The target is a thioredoxin domain protein from Bacteroidota.

Target sequence: MITEWKEAKELAEKENKQILIILTGSEWCAPCKKMDKKVIENPEFKKYAEENLIVFLIDLPGGGLVINSKVYQDYEKFKNKYESIALPSLILTENDGTKIRTLKGKMFRLENVMKQLEFE

Starting nanobody, numbered sequentially along its chain: QVQLVESGGGLAKPGGSLRLSCVATGTISSESIMGWYRQAPGKDRELVAEIVSGRTPKYADSVKGRFTISRDDAKNAVYLQMSDLKSEDTAVYYCNILNIRRGPEVVILTNYWGQGTRVTVSS

Predicted complex (target, then binder):
């Protein structure tokens, strides 16, 4: 998973892949932890992501969140750019960051996530 | 909607004291993170102190032992007691509340900032 946006875009262009932006709080956000276990760690998702996606990760820390930190500033920027306010959020984009869709429904249900990643 | 109103800034001499106050309108969860940040001219905004109800406050190293953060949930208020002030403490101080709403499917974060209150420490 990639945590620098410029790197994510460069790699997505080079490999001709879409970008999946993940806004999450893996250490403290209960629905985010559920998504990790049910979807992110699932072999079907991992195979699809390896073959088709560059994953750009914004993972907010639980304790001691610093508002001026790089990770929180990225969260605010991408939340506002893609109009996605919830944790977890999954946002699918073209290799240049053009929004394809913000995934809807429960992000911890594999079928729901895979449907929206594979559907054009 | 939440609005933050700051007060208590001003002029102080080295070794002096000031008490900053910040009161929020609207609904704030007990899980919210309340804090004070400061920004000196030409510098980035930095954390001074933060507090979550029922937890030990956290402080920047530069203010430990001199500043005390507290909150009053009944009044939706957060305070910063500043003692043994130094010229390095000169800055605009900002109140910050990160409100956290938890649901079974999602968590929502809403970040609120005050307008800032100036603190000047000079002889």
């Amino acid at each position: 998973m990639i945590t620098e946006w410029k790197e994510a875009k460069e790699l997505a262009e080079k490999e001709n892949k879409q970008i999946l932006i993940i806004l999450t709080g893996s250490e403290w956000c209960a629905p985010c932890k559920k998504m990790d276990k049910k979807v992110i760690e699932n072999p079907e998702f991992k195979k699809y992501a390896e073959e088709n996606l560059i994953v750009f990760l914004i993972d907010l820390p639980g304790g001691g969140l610093v508002i001026n930190s790089k990770v929180y500033q990225d969260y605010e920027k991408f939340k506002n750019k893609y109009e996605s306010i919830a944790l977890p959020s999954l946002i699918l984009t073209e290799n240049d960051g053009t929004k394809i869709r913000t995934l809807k429904g429960k992000m911890f249900r594999l079928e729901n996530v895979m449907k929206q990643l594979e559907f054009e | 909607q939440v609005q933050l109103v700051e007060s208590g800034g001003g002029l102080a001499k080295p070794g002096g004291s000031l008490r900053l106050s910040c009161v929020a309108t609207g609904t704030i969860s007990s899980e919210s993170i309340m804090g004070w940040y400061r920004q000196a001219p030409g510098k980035d905004r930095e954390l001074v102190a933060e507090i979550v109800s029922g937890r030990t406050p956290k402080y920047a190293d530069s203010v430990k032992g001199r500043f005390t953060i507290s909150r009053d949930d009944a009044k939706n208020a957060v305070y910063l007691q500043m003692s043994d002030l130094k010229s390095e403490d000169t800055a605009v101080y900002y109140c910050n509340i990160l409100n956290i709403r938890r649901g079974p499917e999602v968590v929502i974060l809403t970040n609120y900032w005050g307008q800032g209150t100036r603190v000047t420490v000079s002889s």

All structures and changes in binding described here were computed, and none was measured.

## Variant 1

R101Y+V106P changed two residues in the binder's CDR3 loop. Arg101 had no steady target contact, while Val106 rested against target Ala86.

The pair was predicted to impair binding severely, and the starting design remained the current lead. The variant could not be placed reliably on the target. Proline may have restricted the loop's backbone, but its effect was not isolated.

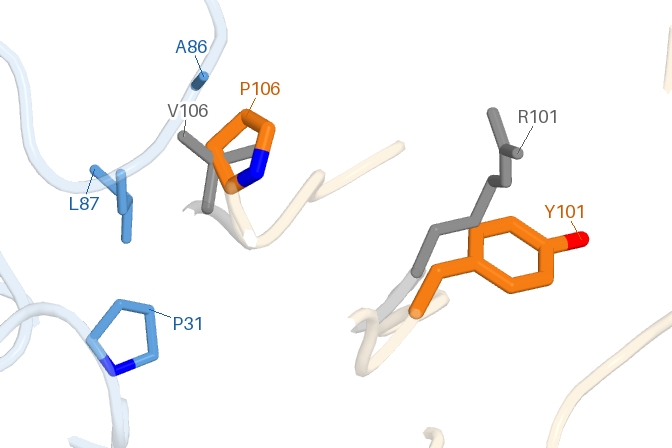
V106P+R101Y near target Pro31, Ala86 and Leu87, with old side chains in gray, new ones in orange and target residues in blue. Each close-up shows one of several predicted models, with close polar atoms joined by dashes; the text follows the consensus of the predictions, so the two can differ.

## Variant 2

E50N+N96Y+N111I altered three marginal contacts. Binder Glu50 grazed target Gly64 and Leu65, Asn96 grazed target Ile67, and Asn111 lay just within reach of target Ile67, Tyr72 and Glu76.

The combination was predicted to be neutral and was not kept. Tyr96 and Ile111 both settled against target Ile67, and binder Ile108 gained contact with target Ile85 and Ala86. Additional contacts alone evidently did not guarantee a gain.

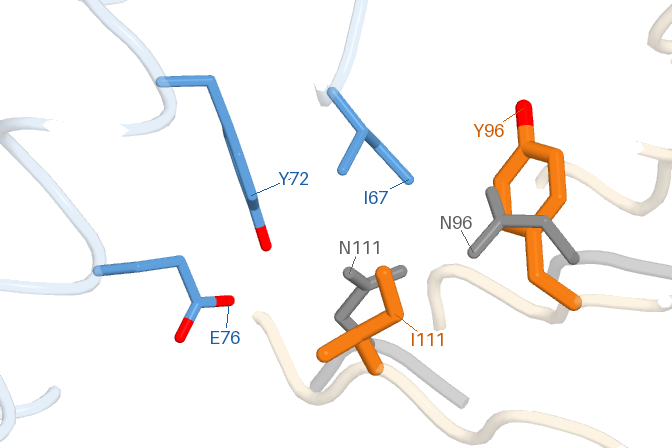
N111I+N96Y beside target Ile67, Tyr72 and Glu76.

## Variant 3

L98K+V106I+L109K replaced three hydrophobic binder residues. Leu98 brushed target Leu65, Ile67 and Tyr72, Val106 touched target Ala86, and Leu109 sat against target Tyr75 and Leu87.

The modelled interaction got much weaker, and the changes were dropped. No dependable complex emerged. A plausible reason is that lysine is costly to strip of water and place among nonpolar side chains.

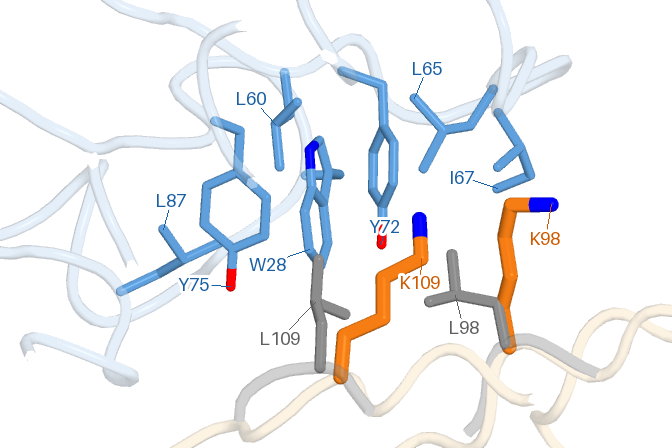
L109K+L98K laid onto the earlier design's pose, near target Leu65, Ile67, Tyr72, Tyr75 and Leu87.

## Variant 4

K58S+L109F+N111Y put two aromatic rings into CDR3. Binder Leu109 had contacted target Tyr75 and Leu87, whereas Lys58 only skimmed target Gly63 and Gly64, and Asn111 target Ile67, Tyr72 and Glu76.

This variant was expected to be a far weaker binder and was discarded. The nanobody shifted, with both rings reaching target Trp28. Binder Tyr37 lost its packing against target Ile67, and binder Arg102 let go of Trp28. The larger side chains probably did not fit the original arrangement.

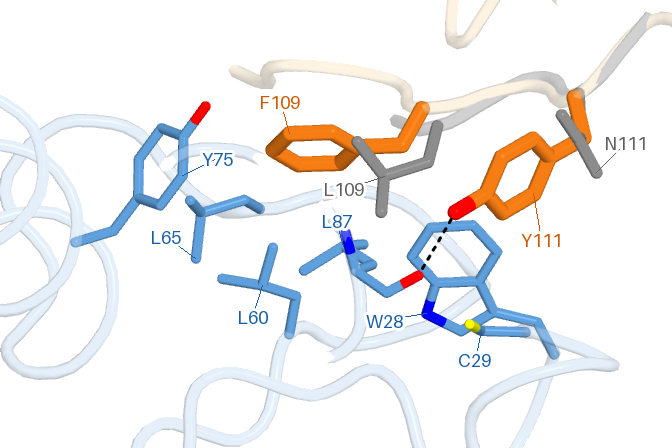
L109F+N111Y with the old binder laid onto the new pose, near target Trp28, Cys29, Leu60, Leu65 and Tyr75.

## Variant 5

N96E+E105N+V107G+L109Y reworked the binder's CDR3. Glu105 had formed a salt bridge with target Lys106, and Val107 had covered target Trp28, Cys29 and Pro31. Asn96 had lain near target Ile67, and Leu109 against target Tyr75 and Leu87.

The set was predicted to be strongly deleterious and was not retained. With no trustworthy placement and several contacts disturbed at once, the loss could not be assigned to one change.

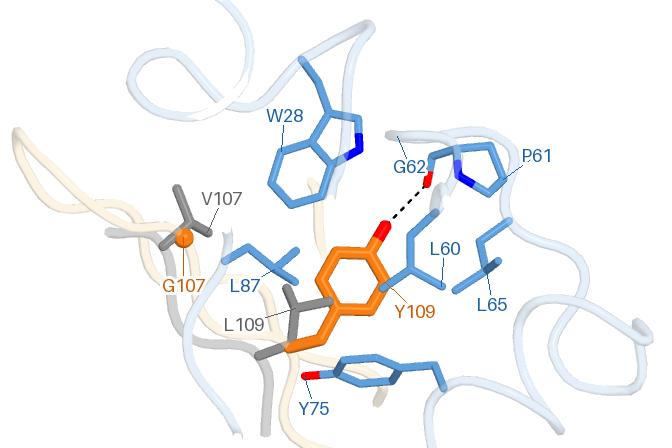
L109Y+V107G among target Trp28, Leu60, Leu65, Tyr75 and Leu87.

## Variant 6

In T56S+I100V+E105P+V106R, binder Thr56 had no steady partner and Ile100 only grazed target Trp28. Glu105 had engaged target Lys106 and Phe108, and Val106 target Ala86.

Predicted binding fell sharply, so the starting design stayed the current lead. The binder's position was again uncertain. Removing a salt bridge while adding a proline and a bulky charge may have unsettled the loop.

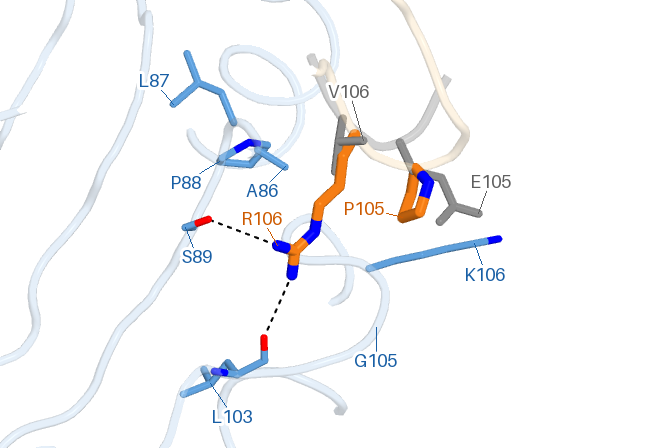
E105P+V106R near target Ala86, Leu87 and Lys106.

## Variant 7

E50I+L98I changed two loosely engaged binder residues. Glu50 had skimmed target Gly64 and Leu65, and Leu98 target Leu65, Ile67 and Tyr72.

The pair was predicted to improve binding and became the current lead. Ile98 made firm contact with all three of its neighbours, and Ile50 rested on target Gly64. Binder Ile33 also reached Gly64, while Ile108 met target Ile85 and Ala86. Isoleucine's branching near the backbone may have fitted this nonpolar surface better, and losing a charge may have helped, but the two changes were not separated.

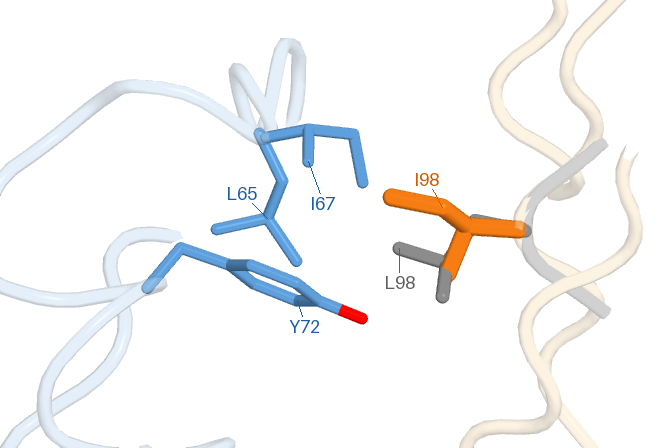
L98I against target Leu65, Ile67 and Tyr72.

## Variant 8

I50L+V107G swapped one binder side chain for its isomer and removed another. Ile50 had touched target Gly64. Val107 had covered target Trp28, Cys29 and Pro31, with a backbone hydrogen bond to target Leu87.

The modelled interaction became far weaker, and the current lead stood. Leu50 still touched Gly64 and Gly107 kept the backbone bond, but the valine's packing was gone. That loss was the likelier cause, suggesting that the hydrogen bond needed a side chain's support.

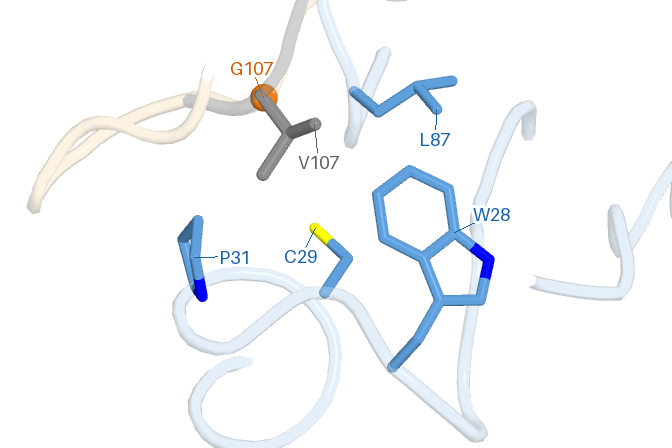
V107G beside target Trp28, Cys29, Pro31 and Leu87.

## Variant 9

K58F+N96V+E105Y+I108V altered four binder residues. In the current lead, Lys58 grazed target Gly63, Asn96 touched target Ile67, Glu105 paired with target Lys106, and Ile108 lay on target Ile85 and Ala86.

The changes were predicted to be deleterious and were set aside. Tyr105 touched target Lys106 and Phe108 without a salt bridge, the shorter Val108 scarcely reached its partners, and Phe58 found no steady contact. Lost charge pairing and looser packing could both have contributed.

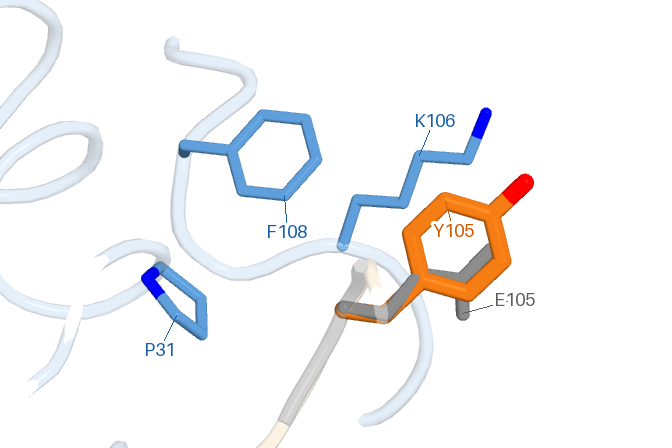
E105Y near target Pro31, Lys106 and Phe108.

## Variant 10

N96R+L109Y enlarged binder Asn96, which touched target Ile67, and Leu109, which touched target Tyr75 and Leu87.

A much weaker binder was expected, and neither change was kept. Arg96 formed a salt bridge with target Glu76, and Tyr109 reached target Trp28, Leu60, Tyr72 and Leu87. However, binder Tyr37 and Arg45 lost their hydrogen bonds to target Ile67 and Asn68. The new contacts apparently did not repay the loss of these framework anchors.

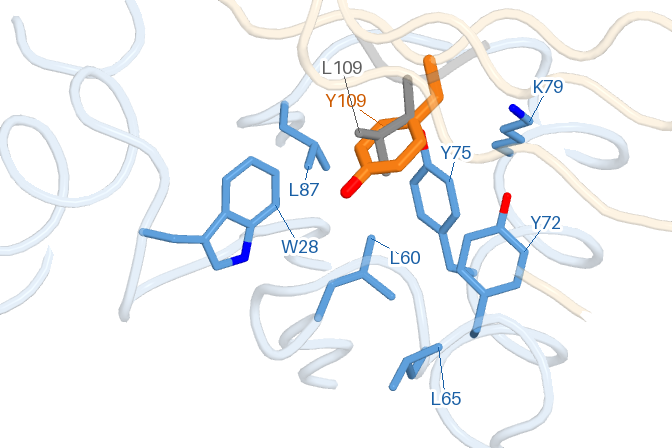
L109Y among target Trp28, Leu60, Tyr72, Tyr75 and Leu87.

## Variant 11

V107F+I108F+L109Y made three consecutive binder residues aromatic. Val107 had faced target Trp28, Cys29 and Pro31, Ile108 target Ile85 and Ala86, and Leu109 target Tyr75 and Leu87.

This was predicted to impair binding greatly and was rejected. The rings kept those partners, and Tyr109 added others, including a hydrogen bond to the backbone of target Pro61. Yet binder Arg45 and Arg102 lost their hydrogen bonds to the target, hinting that the added bulk displaced other parts of the interface.

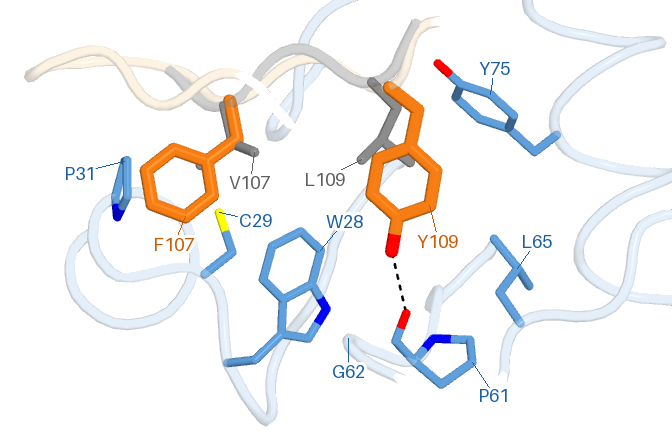
V107F+L109Y near target Trp28, Cys29, Pro31, Pro61 and Tyr75.

## Variant 12

N96Y+L109Y placed tyrosines where binder Asn96 met target Ile67 and Leu109 met target Tyr75 and Leu87.

The pair was predicted to be highly deleterious, leaving the current lead unchanged. Tyr109 made backbone hydrogen bonds to target Tyr75 and Ile85, but Tyr96 only brushed target Leu65. Binder Ile33 and Leu47 lost contacts along target Gly64 to Val66. Again, a ring at binder position 109 seemed to be accommodated at the expense of that target loop.

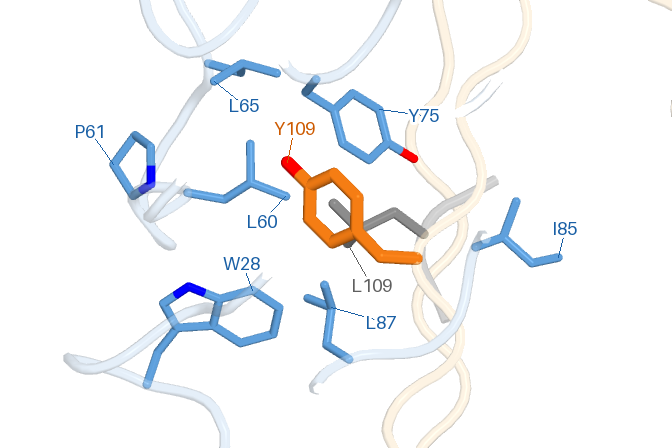
L109Y beside target Trp28, Leu60, Tyr75, Ile85 and Leu87.

## Variant 13

N96Y+E105Q changed binder Asn96, next to target Ile67, and Glu105, which touched target Phe108 and paired with target Lys106.

The modelled interaction got weaker, and the variant was dropped. Tyr96 kept the Ile67 contact, while Gln105 touched Lys106 but lost the salt bridge and Phe108. Because N96Y had been part of a neutral combination in variant 2, the missing charge was the more likely cause.

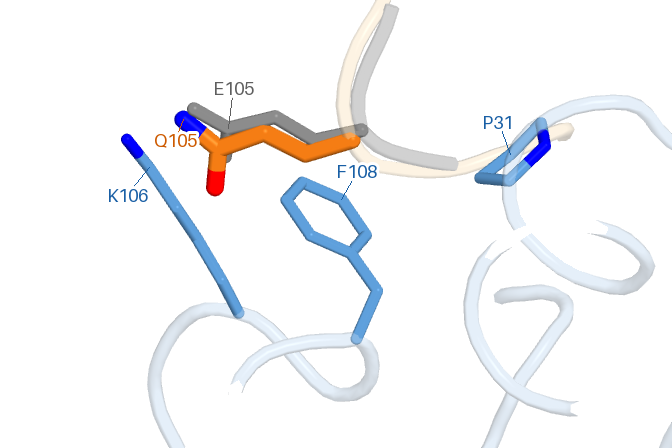
E105Q near target Pro31, Lys106 and Phe108.

## Variant 14

E31D+I33V+I100R spanned the binder's CDR1 and CDR3. Glu31 had no steady partner, Ile33 lay on target Gly64 and Leu65, and Ile100 only grazed target Trp28.

The set was predicted to be beneficial and became the current lead. Arg100 lay against Trp28 and hydrogen-bonded to the backbone of target Gly62. Val33 kept the Leu65 contact, Asp31 stayed unengaged, and binder Val52, Arg55 and Lys58 gained contacts along the same target loop. Arginine plausibly helped, since it can lie along an aromatic ring while donating to backbone carbonyls, though it was not tested alone.

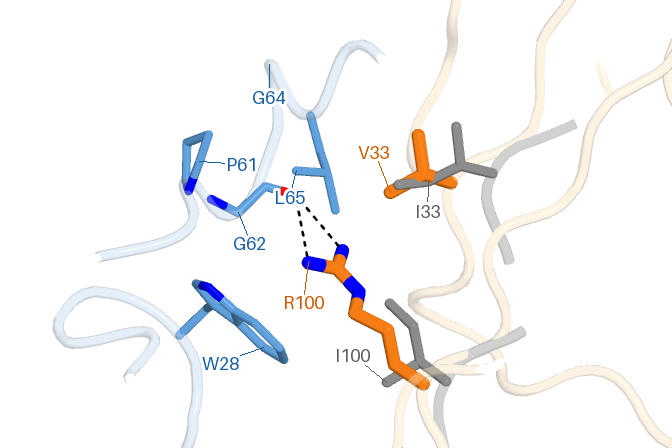
I33V+I100R beside target Trp28, Pro61, Gly62, Gly64 and Leu65.

## Variant 15

I50N+K58Y+R101Y+V106G altered the binder's CDR2 and CDR3. Ile50 had touched target Gly64, Lys58 target Val66, and Val106 target Ala86 and Leu87. Arg101 had no steady contact.

This variant was expected to be a stronger binder and took over as the current lead. Asn50 hydrogen-bonded to the backbone of target Leu65, Tyr58 covered target Gly64 and Val66, and binder Arg100 added a bond to the backbone of target Pro61. Tyr101 had no steady partner, and Gly106 made only glancing contact. A closer match to the target's glycine-rich loop probably outweighed the lost packing, although no single change could be credited.

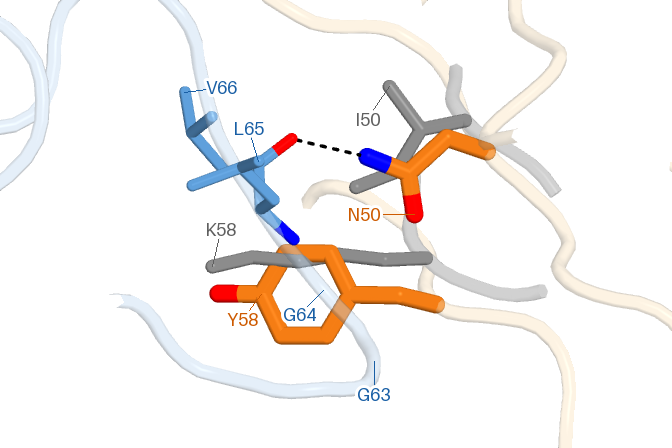
I50N+K58Y along target Gly63, Gly64, Leu65 and Val66.

## What the predictions favored

Variant 15 was the best design overall and was predicted to bind far better than the start. It carried E31D+I33V+E50N+K58Y+L98I+I100R+R101Y+V106G.

Final sequence: QVQLVESGGGLAKPGGSLRLSCVATGTISSDSVMGWYRQAPGKDRELVANIVSGRTPYYADSVKGRFTISRDDAKNAVYLQMSDLKSEDTAVYYCNIINRYRGPEGVILTNYWGQGTRVTVSS

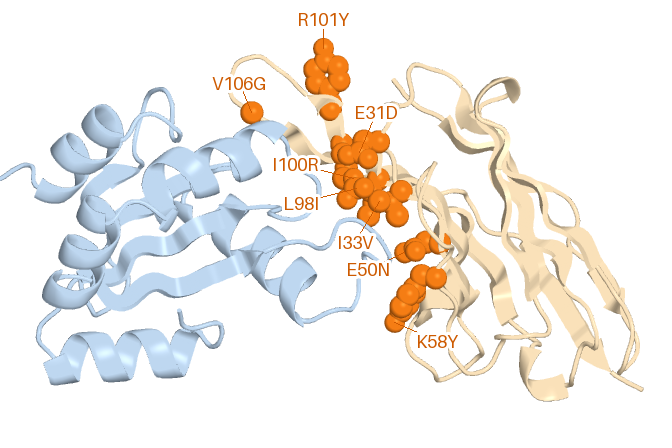
The final complex, with the target in pale blue, the binder in pale orange and side chains that differ from the start as orange spheres.

The predictions favored a binder that gripped the target loop from Pro61 to Asn68. Its accessible backbone suited hydrogen-bonding side chains, such as binder Asn50 and Arg100, with the arginine also covering target Trp28. Target Leu65, Val66 and Ile67 suited hydrophobic or aromatic partners: binder Val33, Tyr58 and Ile98, plus framework Tyr37, Leu47 and Trp113. Binder Tyr37 and Arg45 added hydrogen bonds. Context mattered, since Asn50 made no such bond in variant 2.

In CDR3, the predictions favored keeping the aliphatic run of Val107, Ile108 and Leu109, facing target Trp28 to Pro31, Ala86 and Tyr75 respectively. They also favored keeping binder Glu105: every variant replacing it fared worse, although each carried other changes and its salt bridge was not among the final contacts.

The predictions argued against aromatic or charged residues at binder position 109 and glycine at 107, all of which were tested only in combinations. Above all, they disfavored bulk that won local contacts while loosening the binder's hold on the target loop.